# Reading a Binder's Contacts on a Glycosyltransferase Domain

## The starting design and how it sits

What is the target? It is an alpha 1,4-glycosyltransferase domain-containing protein from Acetobacteraceae, and the sequence shown may be only one domain of it.

Target sequence: MIFQTFYEGCLGPQELACLTSFIKNGHHVIVYSYSHESLPPFLTGRDAREIMNKEKLFALDSGYHKGSYAIFADIFRWELLKQKGGIWIDTDVMCISENWPQSDIFFGYQDSKIINNAVMKFPAGHPLVAEAAEIAHTLGGHCEWGETGPLLLTSLVNKYNLHKYALPEDVFYPAQFWWARNIREEAVSHDKIDEFRRLGSVCIHLWNECLRTDRIDKNSFPQTESLLHHLLKQYNMLAFYEDYAMKMTLRMLLGCH

What is the binder at the outset? It is a 63-residue minibinder, a small bundle of helices.

Starting design: MSEEDLEKRLENPAPYREARDEFLEALEKGKSREEIAKLAEKVAALNPLLRKELYEVVEKYSQ

Predicted complex (target, then binder):
């Protein structure tokens, strides 16, 4: 299947591993970026200017989220789905299956109440997405954290009565957001991934924003026998984290902090 | 780095890891610039993503 995302800045080992996991499961990933020519050649880059003018690009300038494009990426996500349709994934989604939902529209519950927007499929110009894009553009950089993401999607799914397309939390979100640290630090059986697959899981969300809030470096090497460590071993992706650690060592030798 | 180069290294990481460790050990021991440059080139051949940083370390190396 073809998956789409946005990323601006330097791809870290978490983004590289997550995007590569889709390729390892027989899928294709398109990465929109304003610097798309700088992407690794194994990723399909496209110019983000096809979707939104670069003049609208912004990063958060204060707080724990300083330097994050996350609010801009939320706006870009809605505009991409409005213009192109297809499947959106966040860059902290790890693919674990070749066999994804085949419906024309899908999204998933993260819990009993909230539908998360880390994984979404819509046809181009769908009324929900068109309204979400309008709201996101209107709020722009003035929105509160989350106003253009899961809360907006949940509200609009209610408005448009689209709950029949909302998949159970086991499909996209088998590890809950309060496990964000445990995904990287708690030892689990190497059978855990297959347990998720038997429950119908096709991906695992790594909850990057929870890691950031808790001051956990998403790019640090995961604990041996953690769920993330098992995923990296199973797909032969440990080298992304090893390469990052080496790059940071070299930069420290050069006096970069 | 091409998709083929990355996939090849991911399948057999030992040559890269050995070259990496030898380079870092040589830096710690204060080996000559010529030895550091040779080892850095070996690492860069096995992992081109590090080439820029490796060459900068060699250039600034004062032994």
């Amino acid at each position: 299947m073809i998956f789409q995302t946005f990323y601006e800045g330097c791809l870290g080992p978490q983004e590289l591993a997550c995007l590569t996991s889709f390729i390892k499961n027989g899928h294709h990933v398109i990465v929109y970026s304003y610097s798309h020519e700088s992407l690794p050649p194994f990723l399909t880059g496209r110019d983000a200017r096809e979707i939104m003018n670069k003049e609208k690009l912004f990063a958060l300038d204060s707080g724990y989220h300083k330097g994050s494009y996350a609010i801009f990426a939320d706006i870009f996500r809605w505009e991409l789905l409005k213009q192109k349709g297809g499947i959106w994934i966040d860059t902290d989604v790890m693919c674990i299956s070749e066999n994804w939902p085949q419906s024309d529209i899908f999204f998933g519950y993260q819990d009993s109440k909230i539908i998360n927007n880390a994984v979404m499929k819509f046809p181009a110009g769908h009324p929900l997405v068109a309204e979400a894009a309008e709201i996101a553009h209107t709020l722009g950089g003035h929105c509160e954290w989350g106003e253009t993401g899961p809360l907006l999607l949940t509200s609009l799914v209610n408005k448009y009565n689209l709950h029949k397309y909302a998949l159970p939390e086991d499909v996209f979100y088998p590890a809950q957001f309060w496990w964000a640290r445990n995904i990287r630090e708690e030892a689990v059986s190497h059978d855990k991934i297959d347990e998720f697959r038997r429950l119908g899981s096709v991906c695992i969300h790594l909850w990057n924003e929870c890691l950031r809030t808790d001051r956990i470096d998403k790019n640090s090497f995961p604990q041996t026998e953690s769920l993330l460590h098992h995923l990296l071993k199973q797909y032969n992706m440990l080298a992304f984290y090893e390469d990052y650690a080496m790059k940071m060592t070299l930069r420290m030798l050069l006096g970069c902090h | 780095m091409s998709e083929e180069d990355l996939e090849k290294r991911l399948e057999n990481p030992a040559p890269y890891r050995e070259a990496r460790d030898e380079f870092l050990e040589a830096l710690e021991k204060g080996k000559s610039r010529e030895e550091i440059a040779k080892l850095a080139e070996k690492v860069a051949a096995l992992n081109p993503l590090l080439r820029k940083e490796l060459y900068e370390v060699v250039e600034k190396y004062s032994q």

How does it sit? It lies mainly along the target's helical stretch from Leu238 to Leu254. In the binder's helix 1, Leu6 rests on target Phe240, and Arg9 forms a salt bridge with target Asp243. In helix 2, Phe23 and Leu24 cover target Met246. The loop before helix 4 brings Asn47 to Asp243 and Leu50 to Met246 and Lys247, while helix 4 lines up Glu53, Leu54, Glu56, Val57 and Lys60 along Lys247, Leu250 and Leu254.

How far can this be trusted? The structures and the binding verdicts alike are computed, and no experiment has tested them. Each round starts from the running best, which changes only when a variant ranks higher.

## Helix 1, the loop and the start of helix 4

Round 1: what happens when leucine 6 mutates to phenylalanine, leucine 49 to phenylalanine, and glutamate 53 to aspartate? Leu6 packs on target Phe240, Leu49 in the loop only grazes Asp243, and Glu53 in helix 4 packs on Lys247 and Leu250.

Result: The trio is expected to enhance affinity, and it becomes the running best. Phe6 keeps Phe240, Phe49 now covers Asp243 and Lys247, and Asp53 forms salt bridges with Lys247 and Arg251 while still touching Leu250. Leu10 loses its contact with Asn236. The larger ring at 49 probably helps by covering more surface, though the three mutations are not separated.

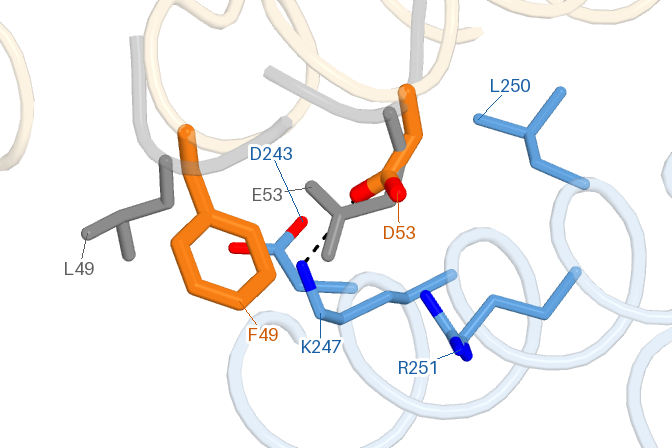
Close-up of glutamate 53 to aspartate and leucine 49 to phenylalanine, with the old side chains gray, the new ones orange, and target residues Asp243, Lys247, Leu250 and Arg251 blue. Dashes in these pictures mark polar contacts in a single prediction; only those that persist from model to model count as bonds in the text.

Round 2: can glutamate 3 become valine, arginine 9 histidine, and leucine 54 glutamine? Glu3 lies against target Phe42, Arg9 holds its salt bridge with Asp243, and Leu54 in helix 4 packs on Leu250.

Result: A large predicted loss follows, so the running best stands. The model can no longer place the binder with confidence, which leaves no new contacts to read. One likely factor is polar Gln54 facing greasy Leu250, but the other two mutations may share the blame.

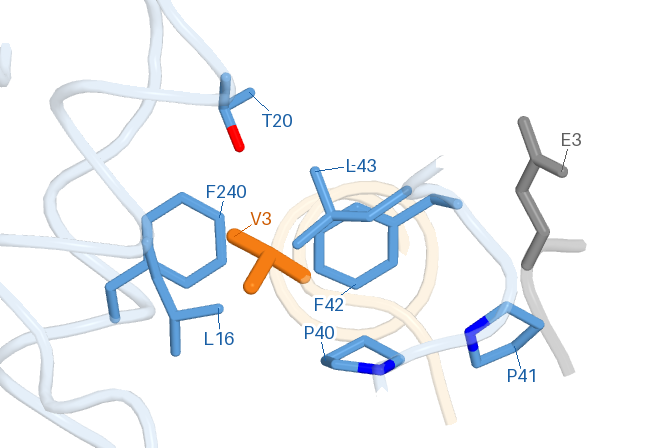
Close-up of glutamate 3 to valine, laid onto the earlier design's pose, near target residues Pro40, Pro41, Phe42 and Phe240.

Round 3: what if leucine 24 becomes tyrosine, asparagine 47 isoleucine, and lysine 60 histidine? Leu24 in helix 2 packs on target Met246, Asn47 hydrogen-bonds to Asp243, and Lys60 in helix 4 rests on Leu254.

Result: Predicted affinity is essentially unchanged, and the running best is kept. Tyr24 holds Met246 and adds Thr249, His60 stays on Leu254, and binder Val43 gains Met246. Ile47, however, merely brushes Asp243. The extra packing may offset the lost hydrogen bond, which a greasy isoleucine side chain cannot make.

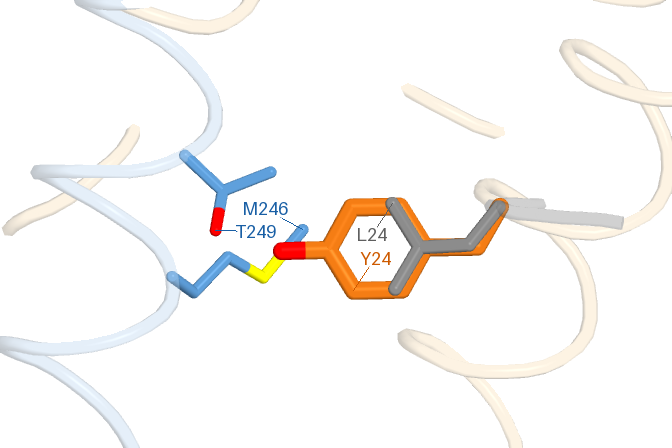
Close-up of leucine 24 to tyrosine beside target residues Met246 and Thr249.

## The packed side chains of helices 1, 2 and 4

Round 4: what do smaller side chains do when leucine 10 becomes valine, phenylalanine 49 valine, and valine 57 alanine? Leu10 in helix 1 makes a backbone hydrogen bond to target Asn236, Phe49 packs on Asp243 and Lys247, and Val57 in helix 4 packs on Leu250 and Leu254.

Result: Together they are predicted to impair binding, and none is carried forward. The pose shifts. Val10 packs on Asn236, Val49 keeps only Asp243, and Ala57 hardly meets either leucine. Elsewhere Leu50 loses Leu250, Asp53 its salt bridge with Lys247, and Glu56 its contact with Leu254. Less side-chain bulk probably means less buried surface, though the share of each mutation is unknown.

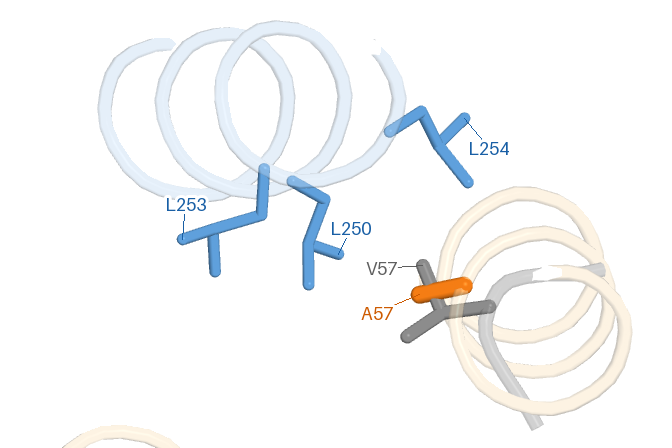
Close-up of valine 57 to alanine near target residues Leu250, Leu253 and Leu254.

Round 5: how does the design respond when glutamate 3 becomes histidine, phenylalanine 23 tyrosine, and leucine 50 aspartate? Glu3 touches target Phe42, Phe23 in helix 2 packs on Met246 and Leu250, and Leu50 in the loop covers Met246, Lys247 and Leu250.

Result: This variant ranks far lower, and the running best is unchanged. Its predicted placement is too uncertain to interpret. A charged aspartate is probably a poor substitute for a leucine lying on Met246 and Leu250, but the round does not isolate it.

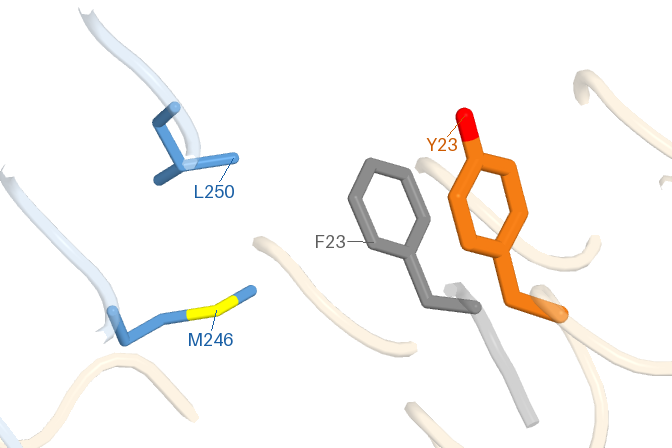
Close-up of phenylalanine 23 to tyrosine, laid onto the earlier design's pose, near target residues Met246 and Leu250.

Round 6: where does phenylalanine 6 to alanine lead, combined with glutamate 11 to phenylalanine? Both sit in helix 1. Phe6 packs on target Phe240, while Glu11 has only a faint contact with Asn236.

Result: Predicted affinity falls sharply, and the pair is dropped. No reliable docking remains. Alanine is too small to replace the ring against Phe240, a plausible contributor, yet Phe11 could also be at fault.

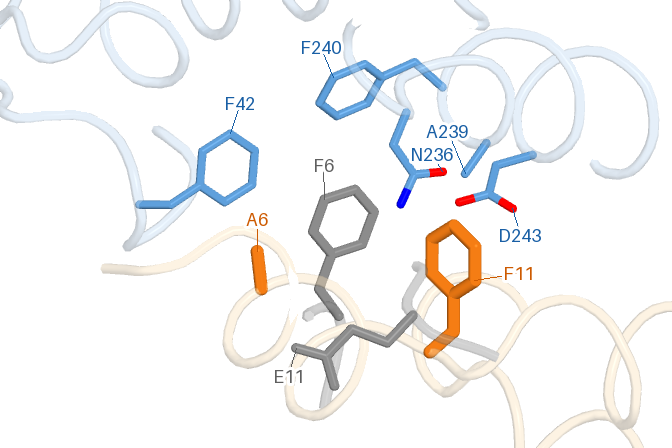
Close-up of phenylalanine 6 to alanine and glutamate 11 to phenylalanine, laid onto the earlier design's pose, near target residues Phe42, Asn236, Ala239, Phe240 and Asp243.

## The edge at Phe42 and the face at Lys247

Round 7: what follows from glutamate 3 to lysine and asparagine 47 to serine? Glu3 packs on target Phe42 at the edge of the interface, and Asn47 hydrogen-bonds to Asp243.

Result: A predicted gain makes this the running best. Lys3 still lies on Phe42, and Ser47 still hydrogen-bonds to Asp243. Because the contacts hardly change, they do not explain the improvement.

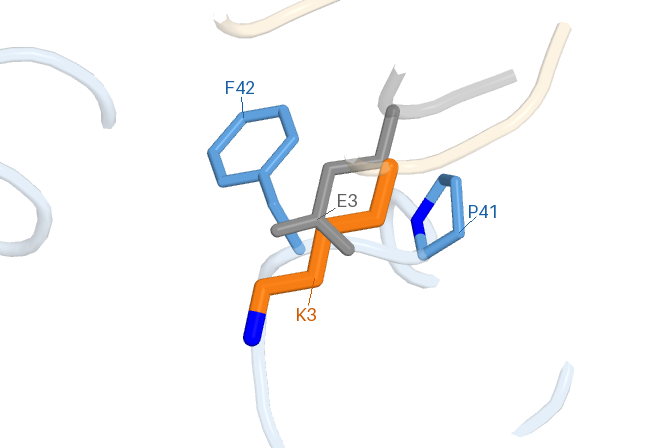
Close-up of glutamate 3 to lysine beside target residues Pro41 and Phe42.

Round 8: can tyrosine 16 become lysine, phenylalanine 23 leucine, and leucine 50 lysine? Tyr16 in helix 2 skims target Glu242, Asp243 and Met246. Phe23 packs on Met246 and Leu250, and Leu50 covers those two and Lys247.

Result: The combination is predicted to impair binding severely and goes no further. The computed pose is not dependable. As with aspartate at 50, lysine puts a charge where a greasy side chain had packed, which is a likely but unisolated cause.

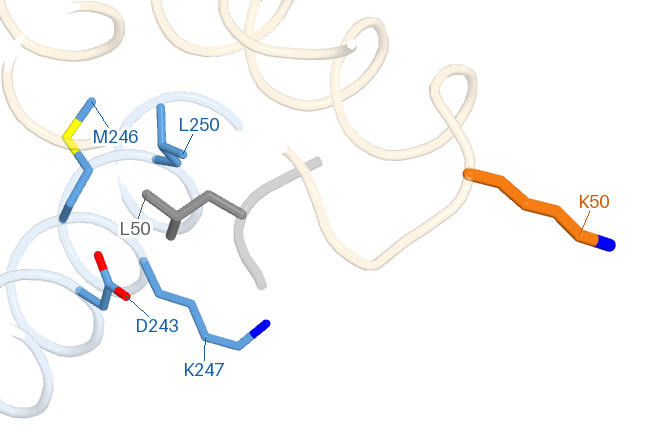
Close-up of leucine 50 to lysine, laid onto the earlier design's pose, near target residues Asp243, Met246, Lys247 and Leu250.

Round 9: what does tyrosine 16 to lysine do when paired with aspartate 53 to alanine? Tyr16 has the same light contacts as before, and Asp53 joins target Lys247 in a salt bridge while packing on Leu250.

Result: Another steep drop in predicted affinity leaves the running best in place, again without a trustworthy pose. Alanine has no charge to offer Lys247, which may matter. Lysine 16 is present in both this round and the previous one, so it remains a suspect too.

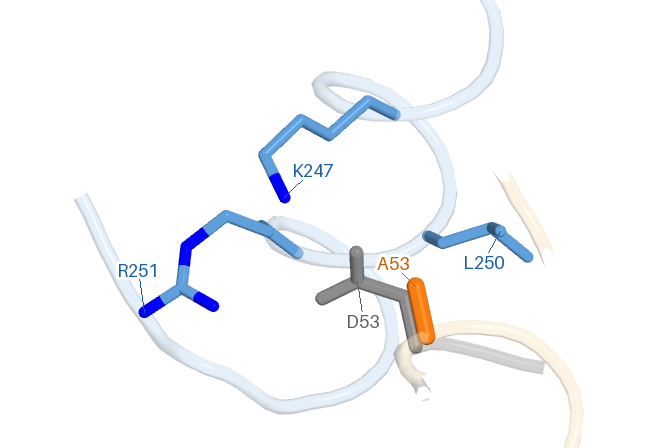
Close-up of aspartate 53 to alanine, laid onto the earlier design's pose, near target residues Lys247, Leu250 and Arg251.

## Around Asp243, from helix 1 to helix 4

Round 10: what if arginine 9 becomes phenylalanine, glutamate 11 aspartate, and leucine 50 glutamine? Arg9 packs on target Ala239 and pairs with Asp243, Glu11 forms a salt bridge with Lys24, and Leu50 packs on Met246, Lys247 and Leu250.

Result: The variant ranks far lower and is set aside. Phe9 packs on Ala239 and Asp243, and Asp11 scarcely reaches Lys24. Gln50 hydrogen-bonds to Asp243, including its backbone, and touches Leu250, but loses Met246 and Lys247. Tyr16 gains a hydrogen bond to Asp243, while Phe49 loses Lys247. The two lost salt bridges may outweigh the new hydrogen bonds.

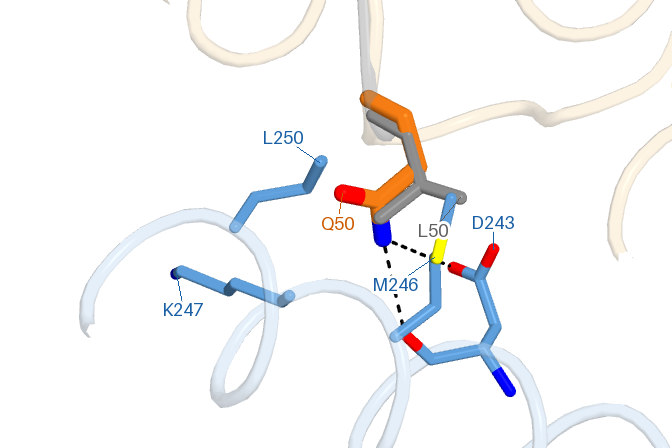
Close-up of leucine 50 to glutamine near target residues Asp243, Met246, Lys247 and Leu250.

Round 11: how do leucine 24 to isoleucine, aspartate 53 to threonine, and leucine 54 to arginine fare together? Leu24 packs on target Met246, Asp53 pairs with Lys247 and touches Leu250, and Leu54 also rests on Leu250.

Result: A heavy predicted loss keeps the running best as it was, and the binder's position becomes unclear. Charged Arg54 is a doubtful partner for Leu250, much as polar Gln54 was, but all three mutations remain candidates.

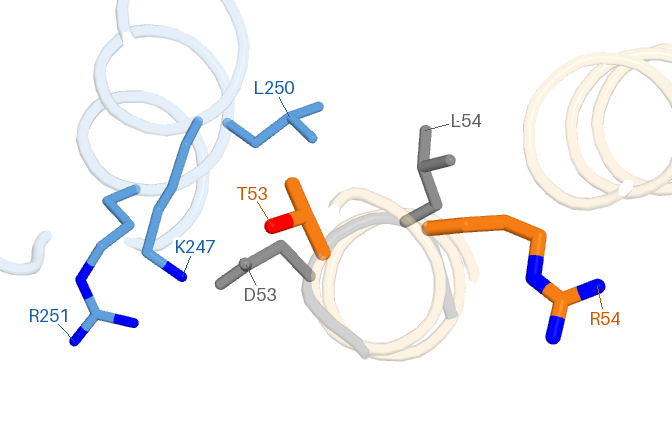
Close-up of aspartate 53 to threonine and leucine 54 to arginine, laid onto the earlier design's pose, near target residues Lys247, Leu250 and Arg251.

Round 12: what changes with tyrosine 16 to phenylalanine, aspartate 53 to glutamate, and glutamine 63 to asparagine? Tyr16 lightly touches target Glu242, Asp243 and Met246. Asp53 has its salt bridge with Lys247 and its contact with Leu250, and Gln63, at the chain's end, has no steady contact.

Result: The set ranks higher and becomes the running best. Glu53 keeps the salt bridge and now packs on Lys247 as well as Leu250. Phe16 only skims Asp243, and Asn63 still touches nothing steadily. Glutamate's extra length, with the same charge, may help at 53, though the gain belongs to the set.

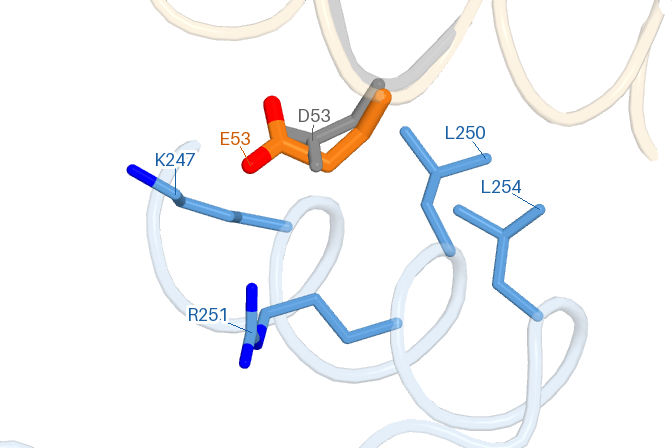
Close-up of aspartate 53 to glutamate near target residues Lys247, Leu250, Arg251 and Leu254.

Round 13: what do serine 2 to threonine, arginine 9 to tyrosine, and leucine 46 to alanine bring? Ser2 grazes target Pro41, Arg9 has its salt bridge with Asp243, and Leu46 in helix 3 has no steady contact.

Result: Predicted affinity rises, and the variant is the new running best. Tyr9 packs on Ala239 and Phe240 and hydrogen-bonds to both Asp243 and the backbone of Ala239. Thr2 and Ala46 change little at the interface. Glu11 gains a backbone hydrogen bond to Asn236, Pro13 meets Ala239, and Phe16 meets Glu242. In exchange, Lys3 loses Phe42, Phe49 loses Lys247 and Leu50 loses Leu250. Tyrosine probably suits this spot by joining an aromatic ring to a polar hydroxyl.

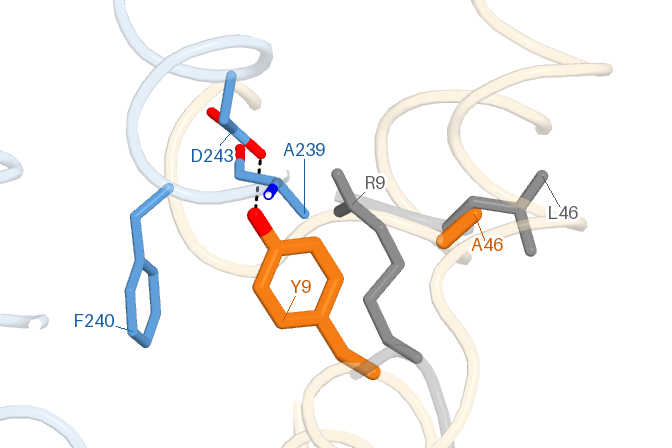
Close-up of arginine 9 to tyrosine and leucine 46 to alanine near target residues Ala239, Phe240 and Asp243.

## The loop, helix 4 and the Leu254 end

Round 14: can leucine 50 become tyrosine, glutamate 56 methionine, and lysine 60 valine? Leu50 packs on target Asp243, Met246 and Lys247, while Glu56 and Lys60 in helix 4 both rest on Leu254.

Result: These mutations are expected to reduce affinity greatly, so none is kept. The pose cannot be read with confidence. Tyrosine may be too bulky for leucine's place, but the contacts cannot settle which mutation does the harm.

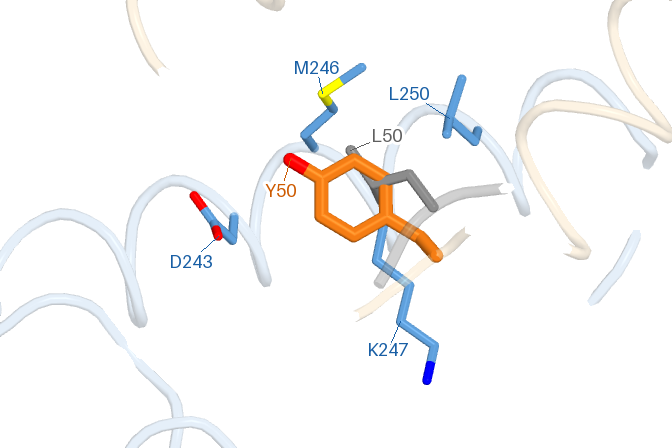
Close-up of leucine 50 to tyrosine near target residues Asp243, Met246, Lys247 and Leu250.

Round 15: what becomes of the interface with phenylalanine 49 to glutamine and glutamate 53 to phenylalanine? Phe49 packs on target Leu16, Phe240 and Asp243, and its backbone hydrogen-bonds to Lys247. Glu53 packs on Lys247 and Leu250.

Result: There is a large predicted loss, the running best holds, and the model finds no secure placement. Glutamine gives up the aromatic surface facing Leu16 and Phe240, a reasonable partial explanation, though Phe53 arrives at the same time.

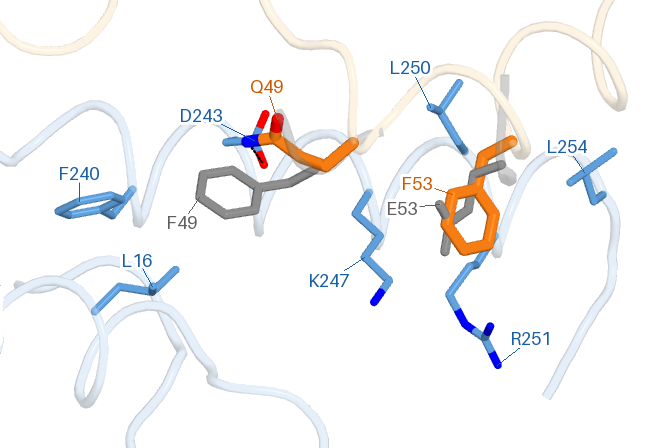
Close-up of glutamate 53 to phenylalanine and phenylalanine 49 to glutamine near target residues Leu16, Phe240, Asp243, Lys247 and Leu250.

Round 16: how does the binder take lysine 3 to phenylalanine, arginine 20 to histidine, and serine 47 to alanine? Lys3 now only brushes target Pro41, Arg20 in helix 2 packs on Met246, and Ser47 hydrogen-bonds to Asp243.

Result: The variant ranks far below the running best, which stays, and its docking is unresolved. Alanine's side chain cannot hydrogen-bond to Asp243, which may contribute alongside the other two mutations.

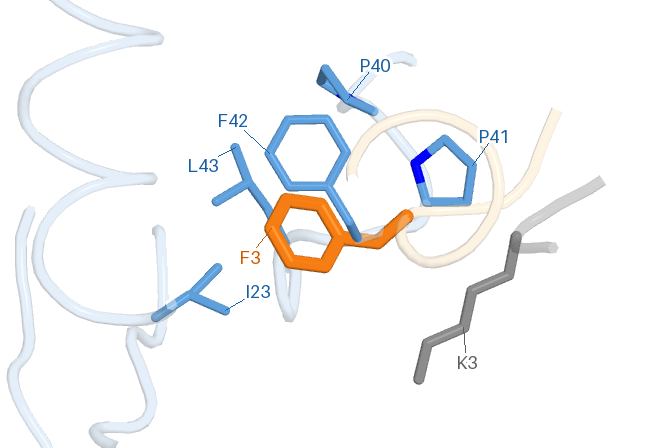
Close-up of lysine 3 to phenylalanine, laid onto the earlier design's pose, near target residues Ile23, Pro40, Pro41 and Phe42.

Round 17: what about lysine 3 to methionine, leucine 24 to valine, and serine 47 to lysine? Lys3 brushes target Pro41, Leu24 packs on Met246, and Ser47 hydrogen-bonds to Asp243.

Result: Predicted affinity drops steeply, and the running best survives. No firm pose emerges. A positive charge near Asp243 might seem favorable, so charge alone does not account for this outcome.

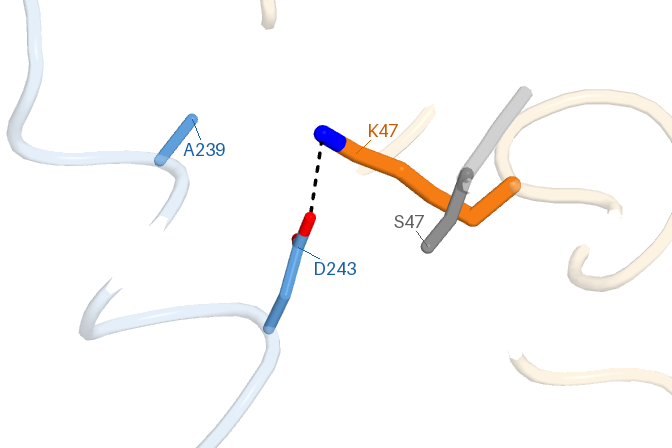
Close-up of serine 47 to lysine near target residues Ala239 and Asp243.

## The finished interface

Which design comes out on top? It is the one from round 13, which ranks far above the start and has a confidently predicted interface.

Final design: MTKEDFEKYLENPAPFREARDEFLEALEKGKSREEIAKLAEKVAAASPFLRKELYEVVEKYSN

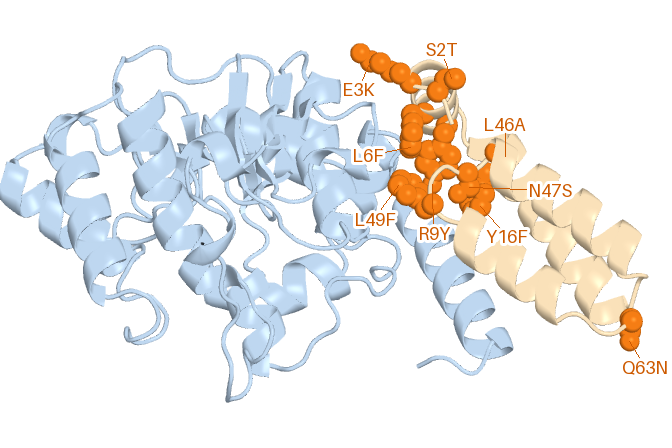
The whole final complex, with the target pale blue, the binder pale orange, and the side chains that differ from the start shown as orange spheres.

## What this target wants from a binder

Which positions carry the interface? The predictions favor a greasy core at Phe23, Leu24, Leu50, Leu54 and Val57, set against target Met246, Leu250 and Leu254. Every replacement tried at 23, 50 and 54 comes with a large predicted loss, though always in company. At 24, tyrosine holds level, while isoleucine and valine appear in variants that fall far behind.

Where do aromatic rings belong? Phenylalanine is favored at 6 and 49, near the target's Phe42 and Phe240, and the smaller or polar replacements tried there rank lower. Position 9 favors tyrosine, which packs and hydrogen-bonds; histidine and phenylalanine appear only in losing sets.

Where does polarity help? An acid at 53 suits Lys247, while alanine, threonine and phenylalanine all accompany large losses. Serine at 47 reaches Asp243, although isoleucine there once costs nothing overall. Lysine at 3 belongs to a winning pair, for reasons the contacts leave open.

What should be avoided? The predictions advise against charge at 50 or 54, lysine at 16, and trimming the side chains that cover the leucines. Since nearly every round mixes mutations, these are leanings to test one at a time.